Scientist: The nanobody covers a patch of loops and adjoining helices on a glutaredoxin domain-containing protein.

The target is: MNKTPIVFSMEGCPHCDNLKKQLKERKIDFIEKDVDKKENEVLYESFSKKVDSTYLPAVLIGKKAFIAEKSYKTIDQAVDIIESYLQELSHRENR

The starting binder, numbered sequentially, is: EVQLVESGGGVVQPGGSLRLSCVASRIIDSIDDMAWYRQTPGNQRDWLATIVDPDNRQYADSVKGRFTVSRDNAKNTVYLQMNSLRPEDTALYYCRDTRRPYWGQGTLVTVSS

The predicted pose of the binder on its target:
């Protein structure tokens, strides 16, 4: 199971920058997917259709999505719930 | 769903000014975080400025001090005031909601004597 967070972002997005900064501060590795790059178009289009949202930043961990206004209201909250979810996944695997 | 329409482009002499507008094409609750970009033929779109309500305004170094982003929430409109225009500012200009990666048709600015 791939547990590495995928962060969908774009240039000129202060909320995207804040999320990435806070993840780095907590030592959480992630893969950034810039939605304006052609190699990410198919993946992002499929993701956004499945979750019925184009809001950025968005985070995908396995099959679980974390999206503004659906999963969180602030970036501080987003990072907290992402960290808690990653810890939960780690505990399930060690049982 | 928000659709944004850019306008206000035109031909202006070097040193001149233009104000671009970015207007929602339908009535919506609000325009949240908005950004301006520009593109010359054969190049990627360059980010210029972002406005995040209420007071966060960020600018690319190439336009800092010359361009100002602002908004009028009553009109669902974001503006880009461009002063001290130079020939290298000639481009197709786009606005975009920073939370929704969609592009409009843009508005053309030509800075030429």
């Amino acid at each position: 199971m791939n547990k590495t967070p995928i962060v969908f972002s774009m240039e000129g997005c202060p909320h995207c920058d804040n999320l990435k900064k806070q993840l780095k501060e907590r030592k959480i590795d992630f893969i950034e997917k810039d939605v304006d790059k052609k190699e990410n178009e198919v993946l992002y289009e499929s993701f956004s259709k499945k979750v019925d949202s184009t809001y950025l930043p968005a985070v995908l961990i396995g099959k679980k999505a974390f999206i503004a206004e659906k999963s969180y209201k602030t970036i501080d909250q987003a990072v907290d719930i992402i960290e808690s979810y990653l810890q939960e996944l780690s505990h399930r695997e060690n049982r | 769903e928000v659709q944004l329409v850019e306008s206000g482009g035109g031909v202006v002499q070097p040193g001149g000014s233009l104000r671009l507008s970015c207007v929602a094409s339908r009535i919506i609750d609000s325009i949240d975080d908005m950004a301006w970009y520009r593109q010359t033929p054969g190049n990627q779109r360059d980010w210029l400025a972002t406005i995040v309500d209420p007071d966060n305004r960020q600018y690319a170094d190439s336009v800092k001090g010359r361009f100002t982003v602002s908004r009028d929430n009553a009109k669902n409109t974001v503006y880009l005031q461009m002063n001290s225009l130079r020939p290298e500012d000639t481009a197709l200009y786009y606005c975009r909601d920073t939370r929704r990666p969609y592009w409009g048709q843009g508005t053309l600015v030509t800075v030429s004597s």

What holds them together?

Colleague: The binder's CDRs and framework gather around the target's M10 to H15, while CDR3 also reaches target D36, Y44 and T54 to L56. Every structure and outcome here is computed, not measured.

Scientist: Is T98->L with R99->K, in CDR3, an upgrade?

Colleague: No, a predicted downgrade. T98 rested against target M10, while R99 met target Y55 and made a backbone hydrogen bond with L56. Lysine keeps the charge, but this design finds no reliable placement, leaving the cause open.

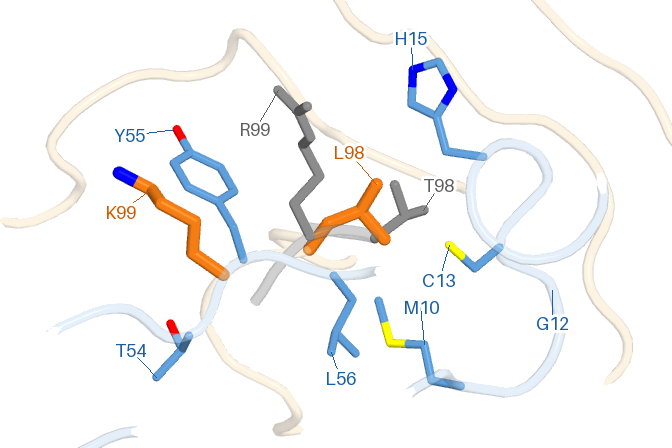
T98->L and R99->K near target M10, Y55 and L56, with old side chains gray, new ones orange and target residues blue. Only one of the repeated predictions is pictured each time, with dashes for its possible hydrogen bonds; only those that persist from model to model count as bonds in the text.

Scientist: Would Q58->R in CDR2 with R100->T in CDR3 leave binding unaffected?

Colleague: No, predicted binding rises, making this the incumbent, our best design so far. Q58 only grazed target P14, whereas arginine forms a salt bridge with target D17. T100 stays against target Y55 but loses the hydrogen bond. The charge pair plausibly helps, though neither mutation is isolated.

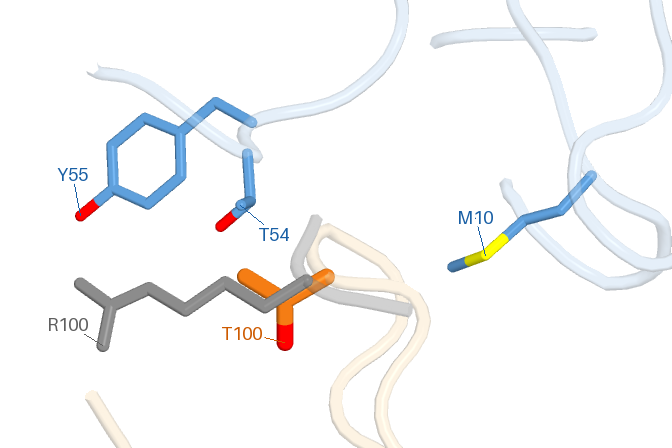
R100->T beside target M10, T54 and Y55.

Scientist: Would D33->P in CDR1 be a gain or a loss?

Colleague: A predicted gain, and it carries forward. The incumbent's aspartate hardly reached target H15, while proline nestles against P14 and H15, suggesting a compact nonpolar ring suits this spot. Binder T98 picks up target C13 and R99 a salt bridge with target E69, although contacts elsewhere with target E11, P14 and V35 lapse.

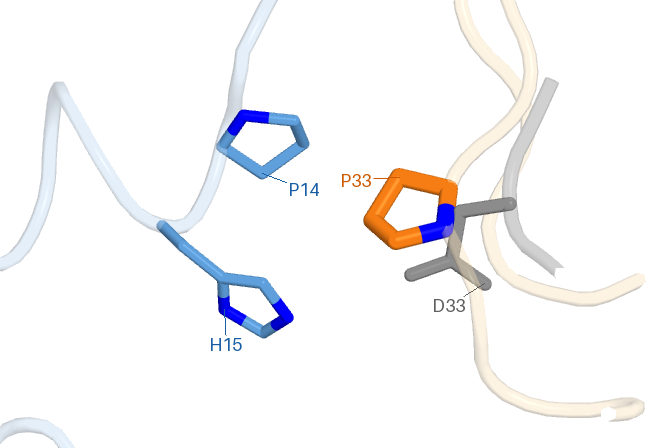
D33->P beside target P14 and H15.

Scientist: Would I28->L in CDR1 be worth keeping?

Colleague: Not especially; predicted binding barely changes. Neither isomer steadily touches the target, so I28 stays.

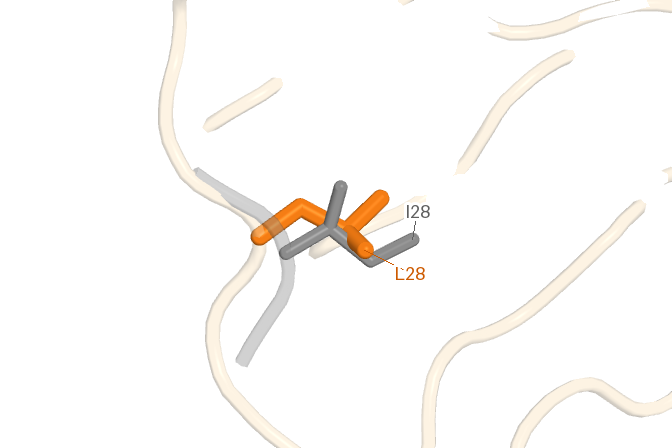
I28->L, with no target residue close enough to draw.

Scientist: Does T50->D in CDR2 with R96->N in CDR3 lose or gain affinity?

Colleague: It loses heavily in the prediction, with no dependable binding geometry. T50 hydrogen-bonded to target G12's backbone and touched P14, and R96 lay against target M10 while pairing with D36. Asparagine cannot make that salt bridge, and aspartate may be costly to bury.

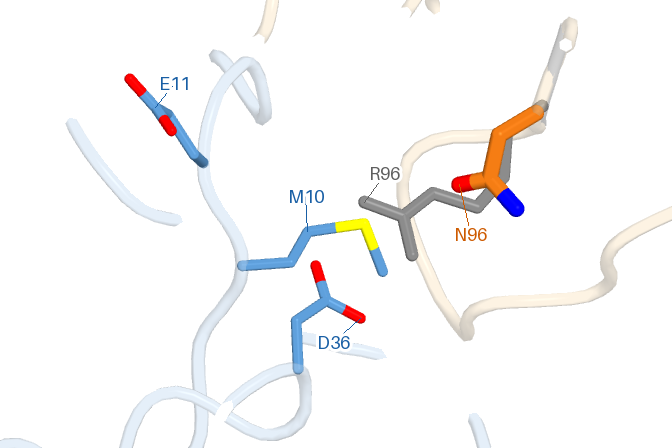
R96->N, laid onto the earlier design's pose, near target M10, E11 and D36.

Scientist: What's the verdict on T50->L with R58->H?

Colleague: Unfavourable, with far weaker predicted binding and no trustworthy pose. Leucine lacks the hydroxyl to bond with target G12, and histidine, shorter and mostly neutral, is a poor partner for target D17. Either could matter.

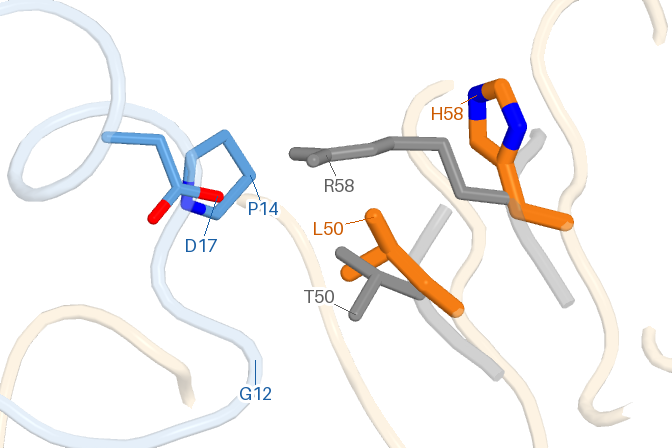
T50->L and R58->H near target G12, P14 and D17.

Scientist: Is T98->L with P101->V, in CDR3, an upgrade?

Colleague: No, a large predicted downgrade. Position 98 shifts from target C13 to M10. Valine keeps proline's contacts with target Y44, T54 and L56, but binder Y102 loses its hydrogen bond to T54. These modest changes hardly explain so large a drop.

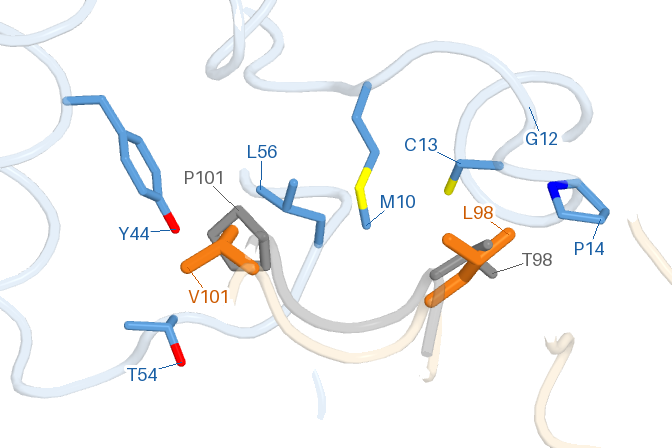
T98->L and P101->V among target M10, C13, Y44, T54 and L56.

Scientist: Would T98->Y with P101->I leave binding unaffected?

Colleague: No, predicted binding drops sharply. Tyrosine spreads beyond target C13 to M10, G12 and P14, hydrogen-bonding to G12's backbone. Isoleucine keeps target Y44 and T54 but misses L56. Binder R99 trades its bonds with target L56 and E69 for contacts with T54 and Y55, so the added bulk may displace CDR3.

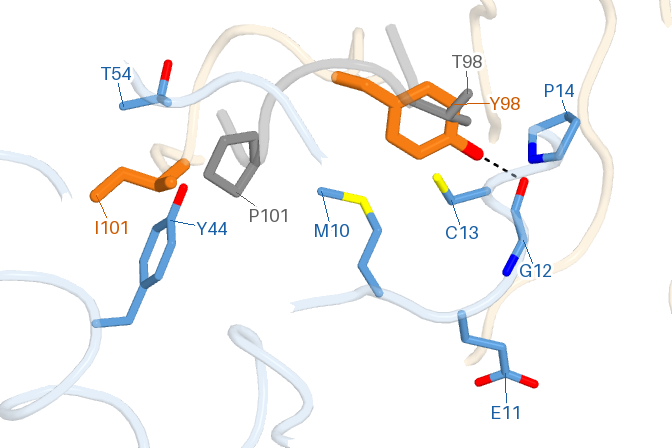
T98->Y and P101->I near target M10 to P14, Y44 and T54.

Scientist: Is P33->F with T98->Y a gain or a loss?

Colleague: A predicted loss. Phenylalanine adds target M10 and C13 to proline's contacts, and binder D32 gains target H15. Tyrosine leaves C13 for target H15 and Y55 and takes over the backbone bond to L56 from R99, which also loses E69. Extra contact apparently fails to compensate for the rearrangement.

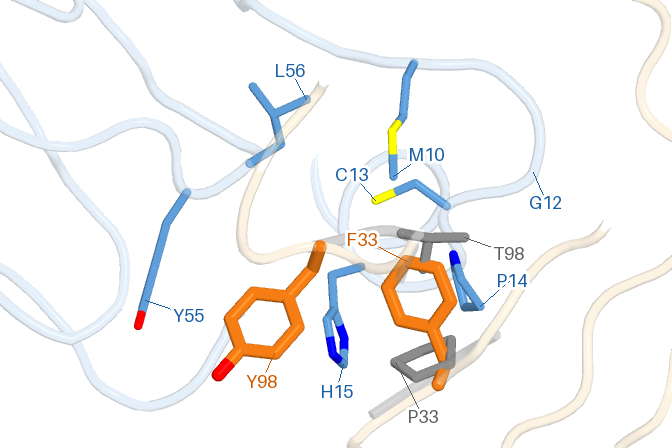
P33->F and T98->Y near target M10, C13, P14, H15, Y55 and L56.

Scientist: Would D55->T in CDR2 be worth adopting?

Colleague: Not especially; computed binding is about the same. This binder position makes no lasting target contact, charged or neutral, and the incumbent stands.

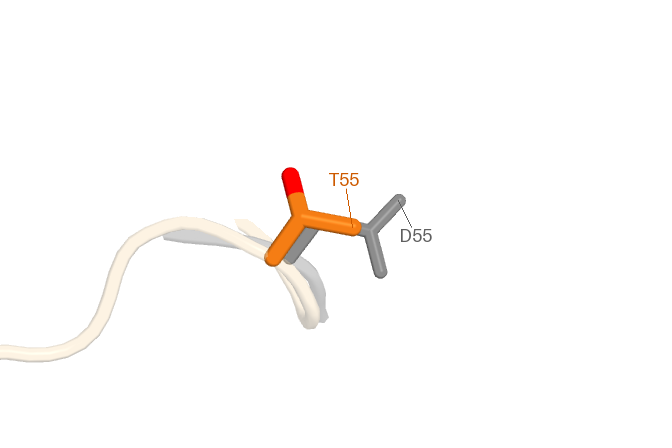
D55->T, with no target residue in drawing range.

Scientist: Does T98->W with T100->H lose or gain affinity?

Colleague: It loses a great deal of predicted affinity. The threonines sat against target C13 and Y55, respectively. The larger rings may crowd the loop, but the modelled complex is too uncertain to tell.

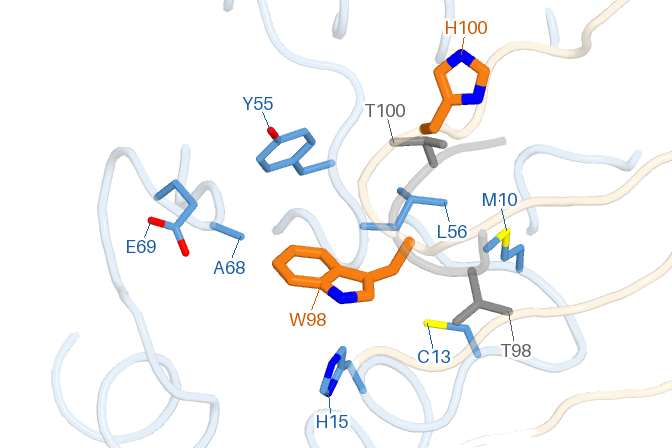
T98->W and T100->H near target C13, H15, Y55 and L56.

Scientist: And the verdict on T100->V with P101->F?

Colleague: Neutral, with predicted binding essentially unchanged, so neither is kept. Valine, shaped like threonine, stays on target Y55. Phenylalanine keeps target Y44, swaps L56 for V35 and makes a backbone hydrogen bond with T54, while binder Y102 lets go of T54. Gains and losses may cancel.

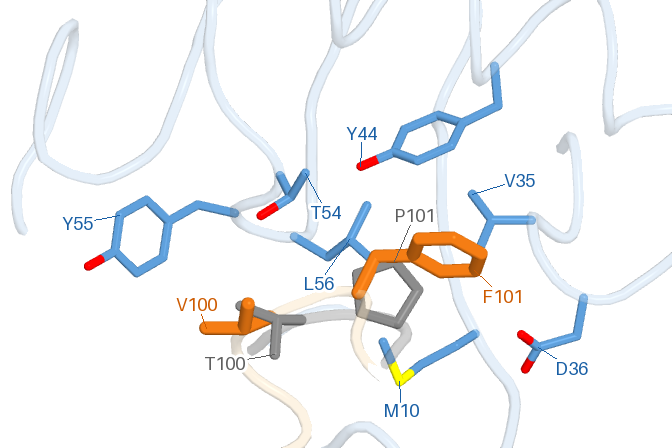
T100->V and P101->F near target V35, Y44, T54 and Y55.

Scientist: Is R96->M with Y102->S, in CDR3, an upgrade?

Colleague: No, a severe predicted downgrade, without a credible pose. Methionine offers a greasy chain for target M10 but no charge for D36. Serine removes the ring with which Y102 leaned on target T54 and held its hydroxyl within bonding reach.

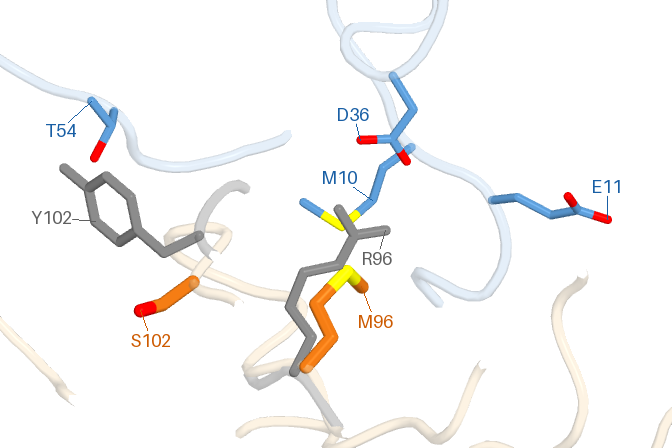
R96->M and Y102->S, laid onto the earlier design's pose, near target M10, D36 and T54.

Scientist: Would R57->T in CDR2 with P101->I leave binding unaffected?

Colleague: No, predicted binding rises, and this becomes the incumbent. Position 57 has no stable target contact either way. Isoleucine holds target Y44, T54 and L56, as proline did, while binder T100 leaves Y55 and hydrogen-bonds to T54's backbone and side chain. Replacing proline may let the loop settle, though R57->T could contribute. It also suggests tyrosine was the trouble when P101->I accompanied T98->Y.

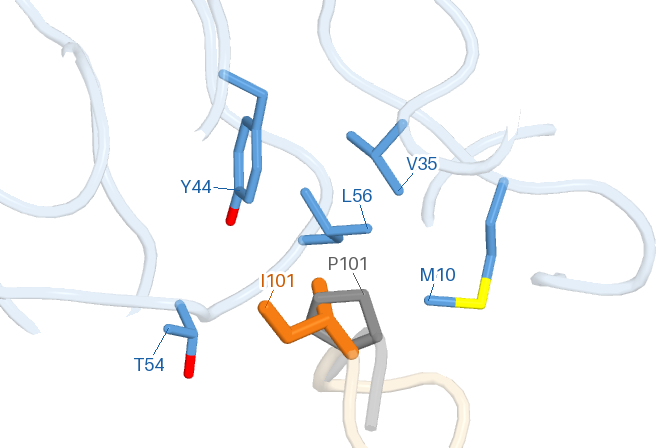
P101->I among target V35, Y44, T54 and L56.

Scientist: Would V52->F in CDR2 with T98->M be a gain or a loss?

Colleague: A large predicted loss. Phenylalanine extends from target P14 to H15, and methionine adds target G12 to M10 and C13, but binder Y102 slips off target T54. The contacts explain little, though enlarging position 98 again accompanies a decline.

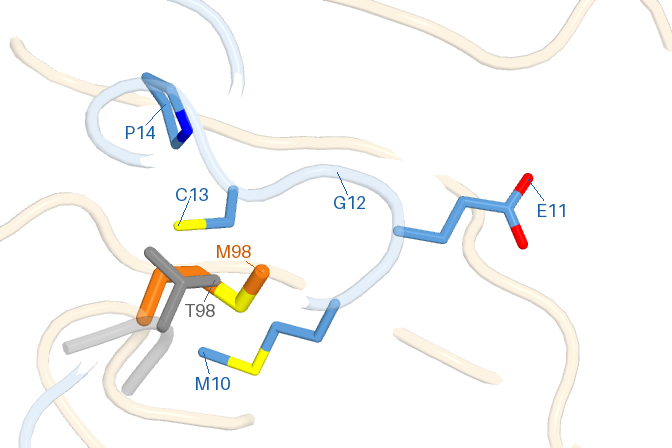
T98->M beside target M10 to P14.

Scientist: Would I28->L be worth keeping on this incumbent?

Colleague: Not especially; predicted binding again hardly moves. Both side chains remain out of steady contact, so I28 stays.

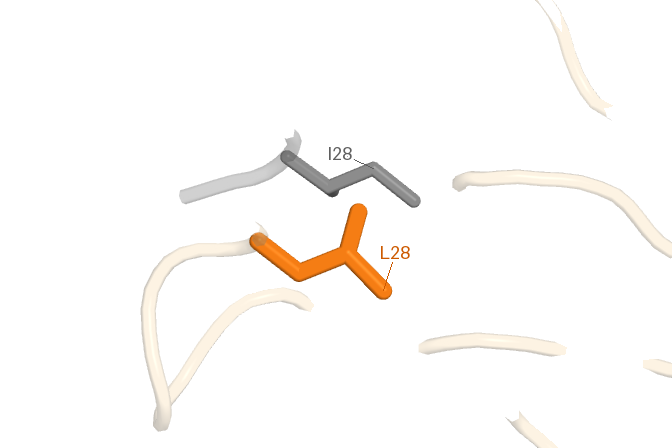
I28->L, with no target residue near enough to show.

Scientist: Does R96->W with T100->Q lose or gain affinity?

Colleague: It loses badly in the prediction, and no convincing arrangement emerges. Tryptophan cannot form the salt bridge with target D36, and the longer glutamine may not reproduce threonine's hydrogen bonds to target T54.

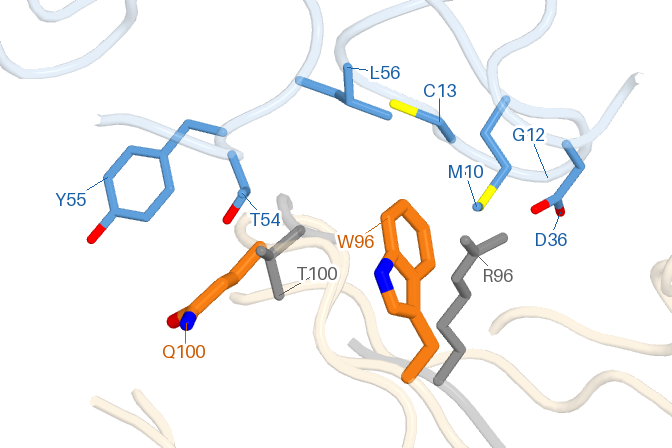
R96->W and T100->Q near target M10, D36 and T54.

Scientist: What's the verdict on P33->G with R99->E?

Colleague: Unfavourable, with much weaker predicted binding and an unresolved pose. Glycine removes the ring that met target P14 and H15. R99 touched H15, bonded to target L56's backbone and paired with target E69, which glutamate would probably repel.

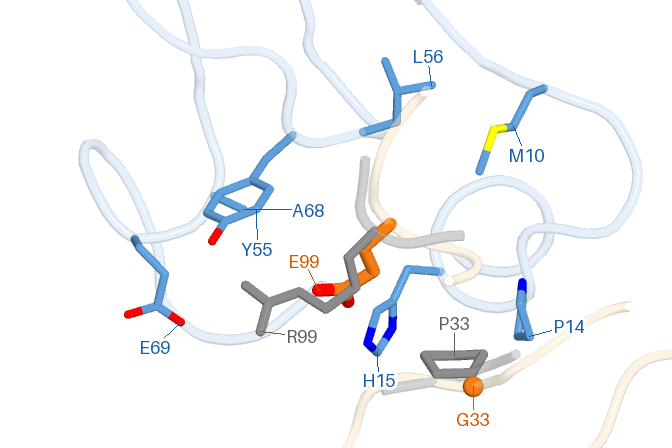
P33->G and R99->E near target P14, H15, L56 and E69.

Scientist: Which design comes out best overall?

Colleague: The one carrying D33->P, R57->T, Q58->R, R100->T and P101->I. It is predicted to bind far better than the start, with moderate confidence in its interface.

Its sequence is: EVQLVESGGGVVQPGGSLRLSCVASRIIDSIDPMAWYRQTPGNQRDWLATIVDPDNTRYADSVKGRFTVSRDNAKNTVYLQMNSLRPEDTALYYCRDTRTIYWGQGTLVTVSS

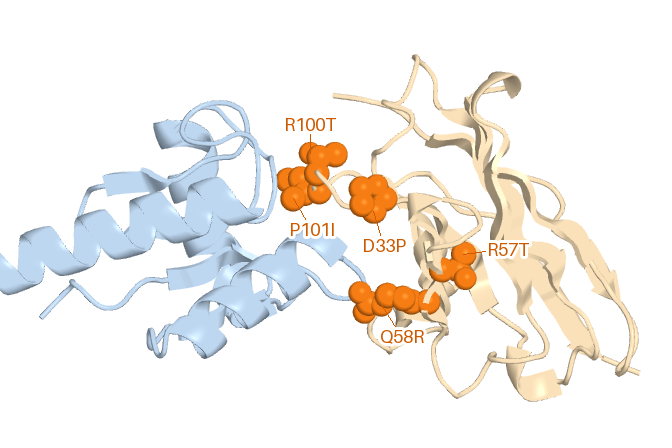
The final complex, target pale blue and binder pale orange, with side chains that differ from the start as orange spheres.

Scientist: So what does this target want?

Colleague: The predictions favor binder arginines at 58, 96 and 99, facing target D17, D36 and E69, with R99's backbone also bonded to L56. They favor compact residues around target M10 to H15, namely binder P33, T50, V52 and T98, alongside framework Y37 and W47 at target E11 and G12. Binder T100 supplies hydrogen bonds to target T54, Y102 rests against it, and hydrophobic I101 covers target Y44 and L56.

Designs that enlarge 98, replace T50 or give up those arginines all fare worse in the predictions, though always with a second mutation sharing the blame. The swaps at binder 28 and 55 offer little, and adding contacts with bulky side chains is best avoided where it unseats CDR3.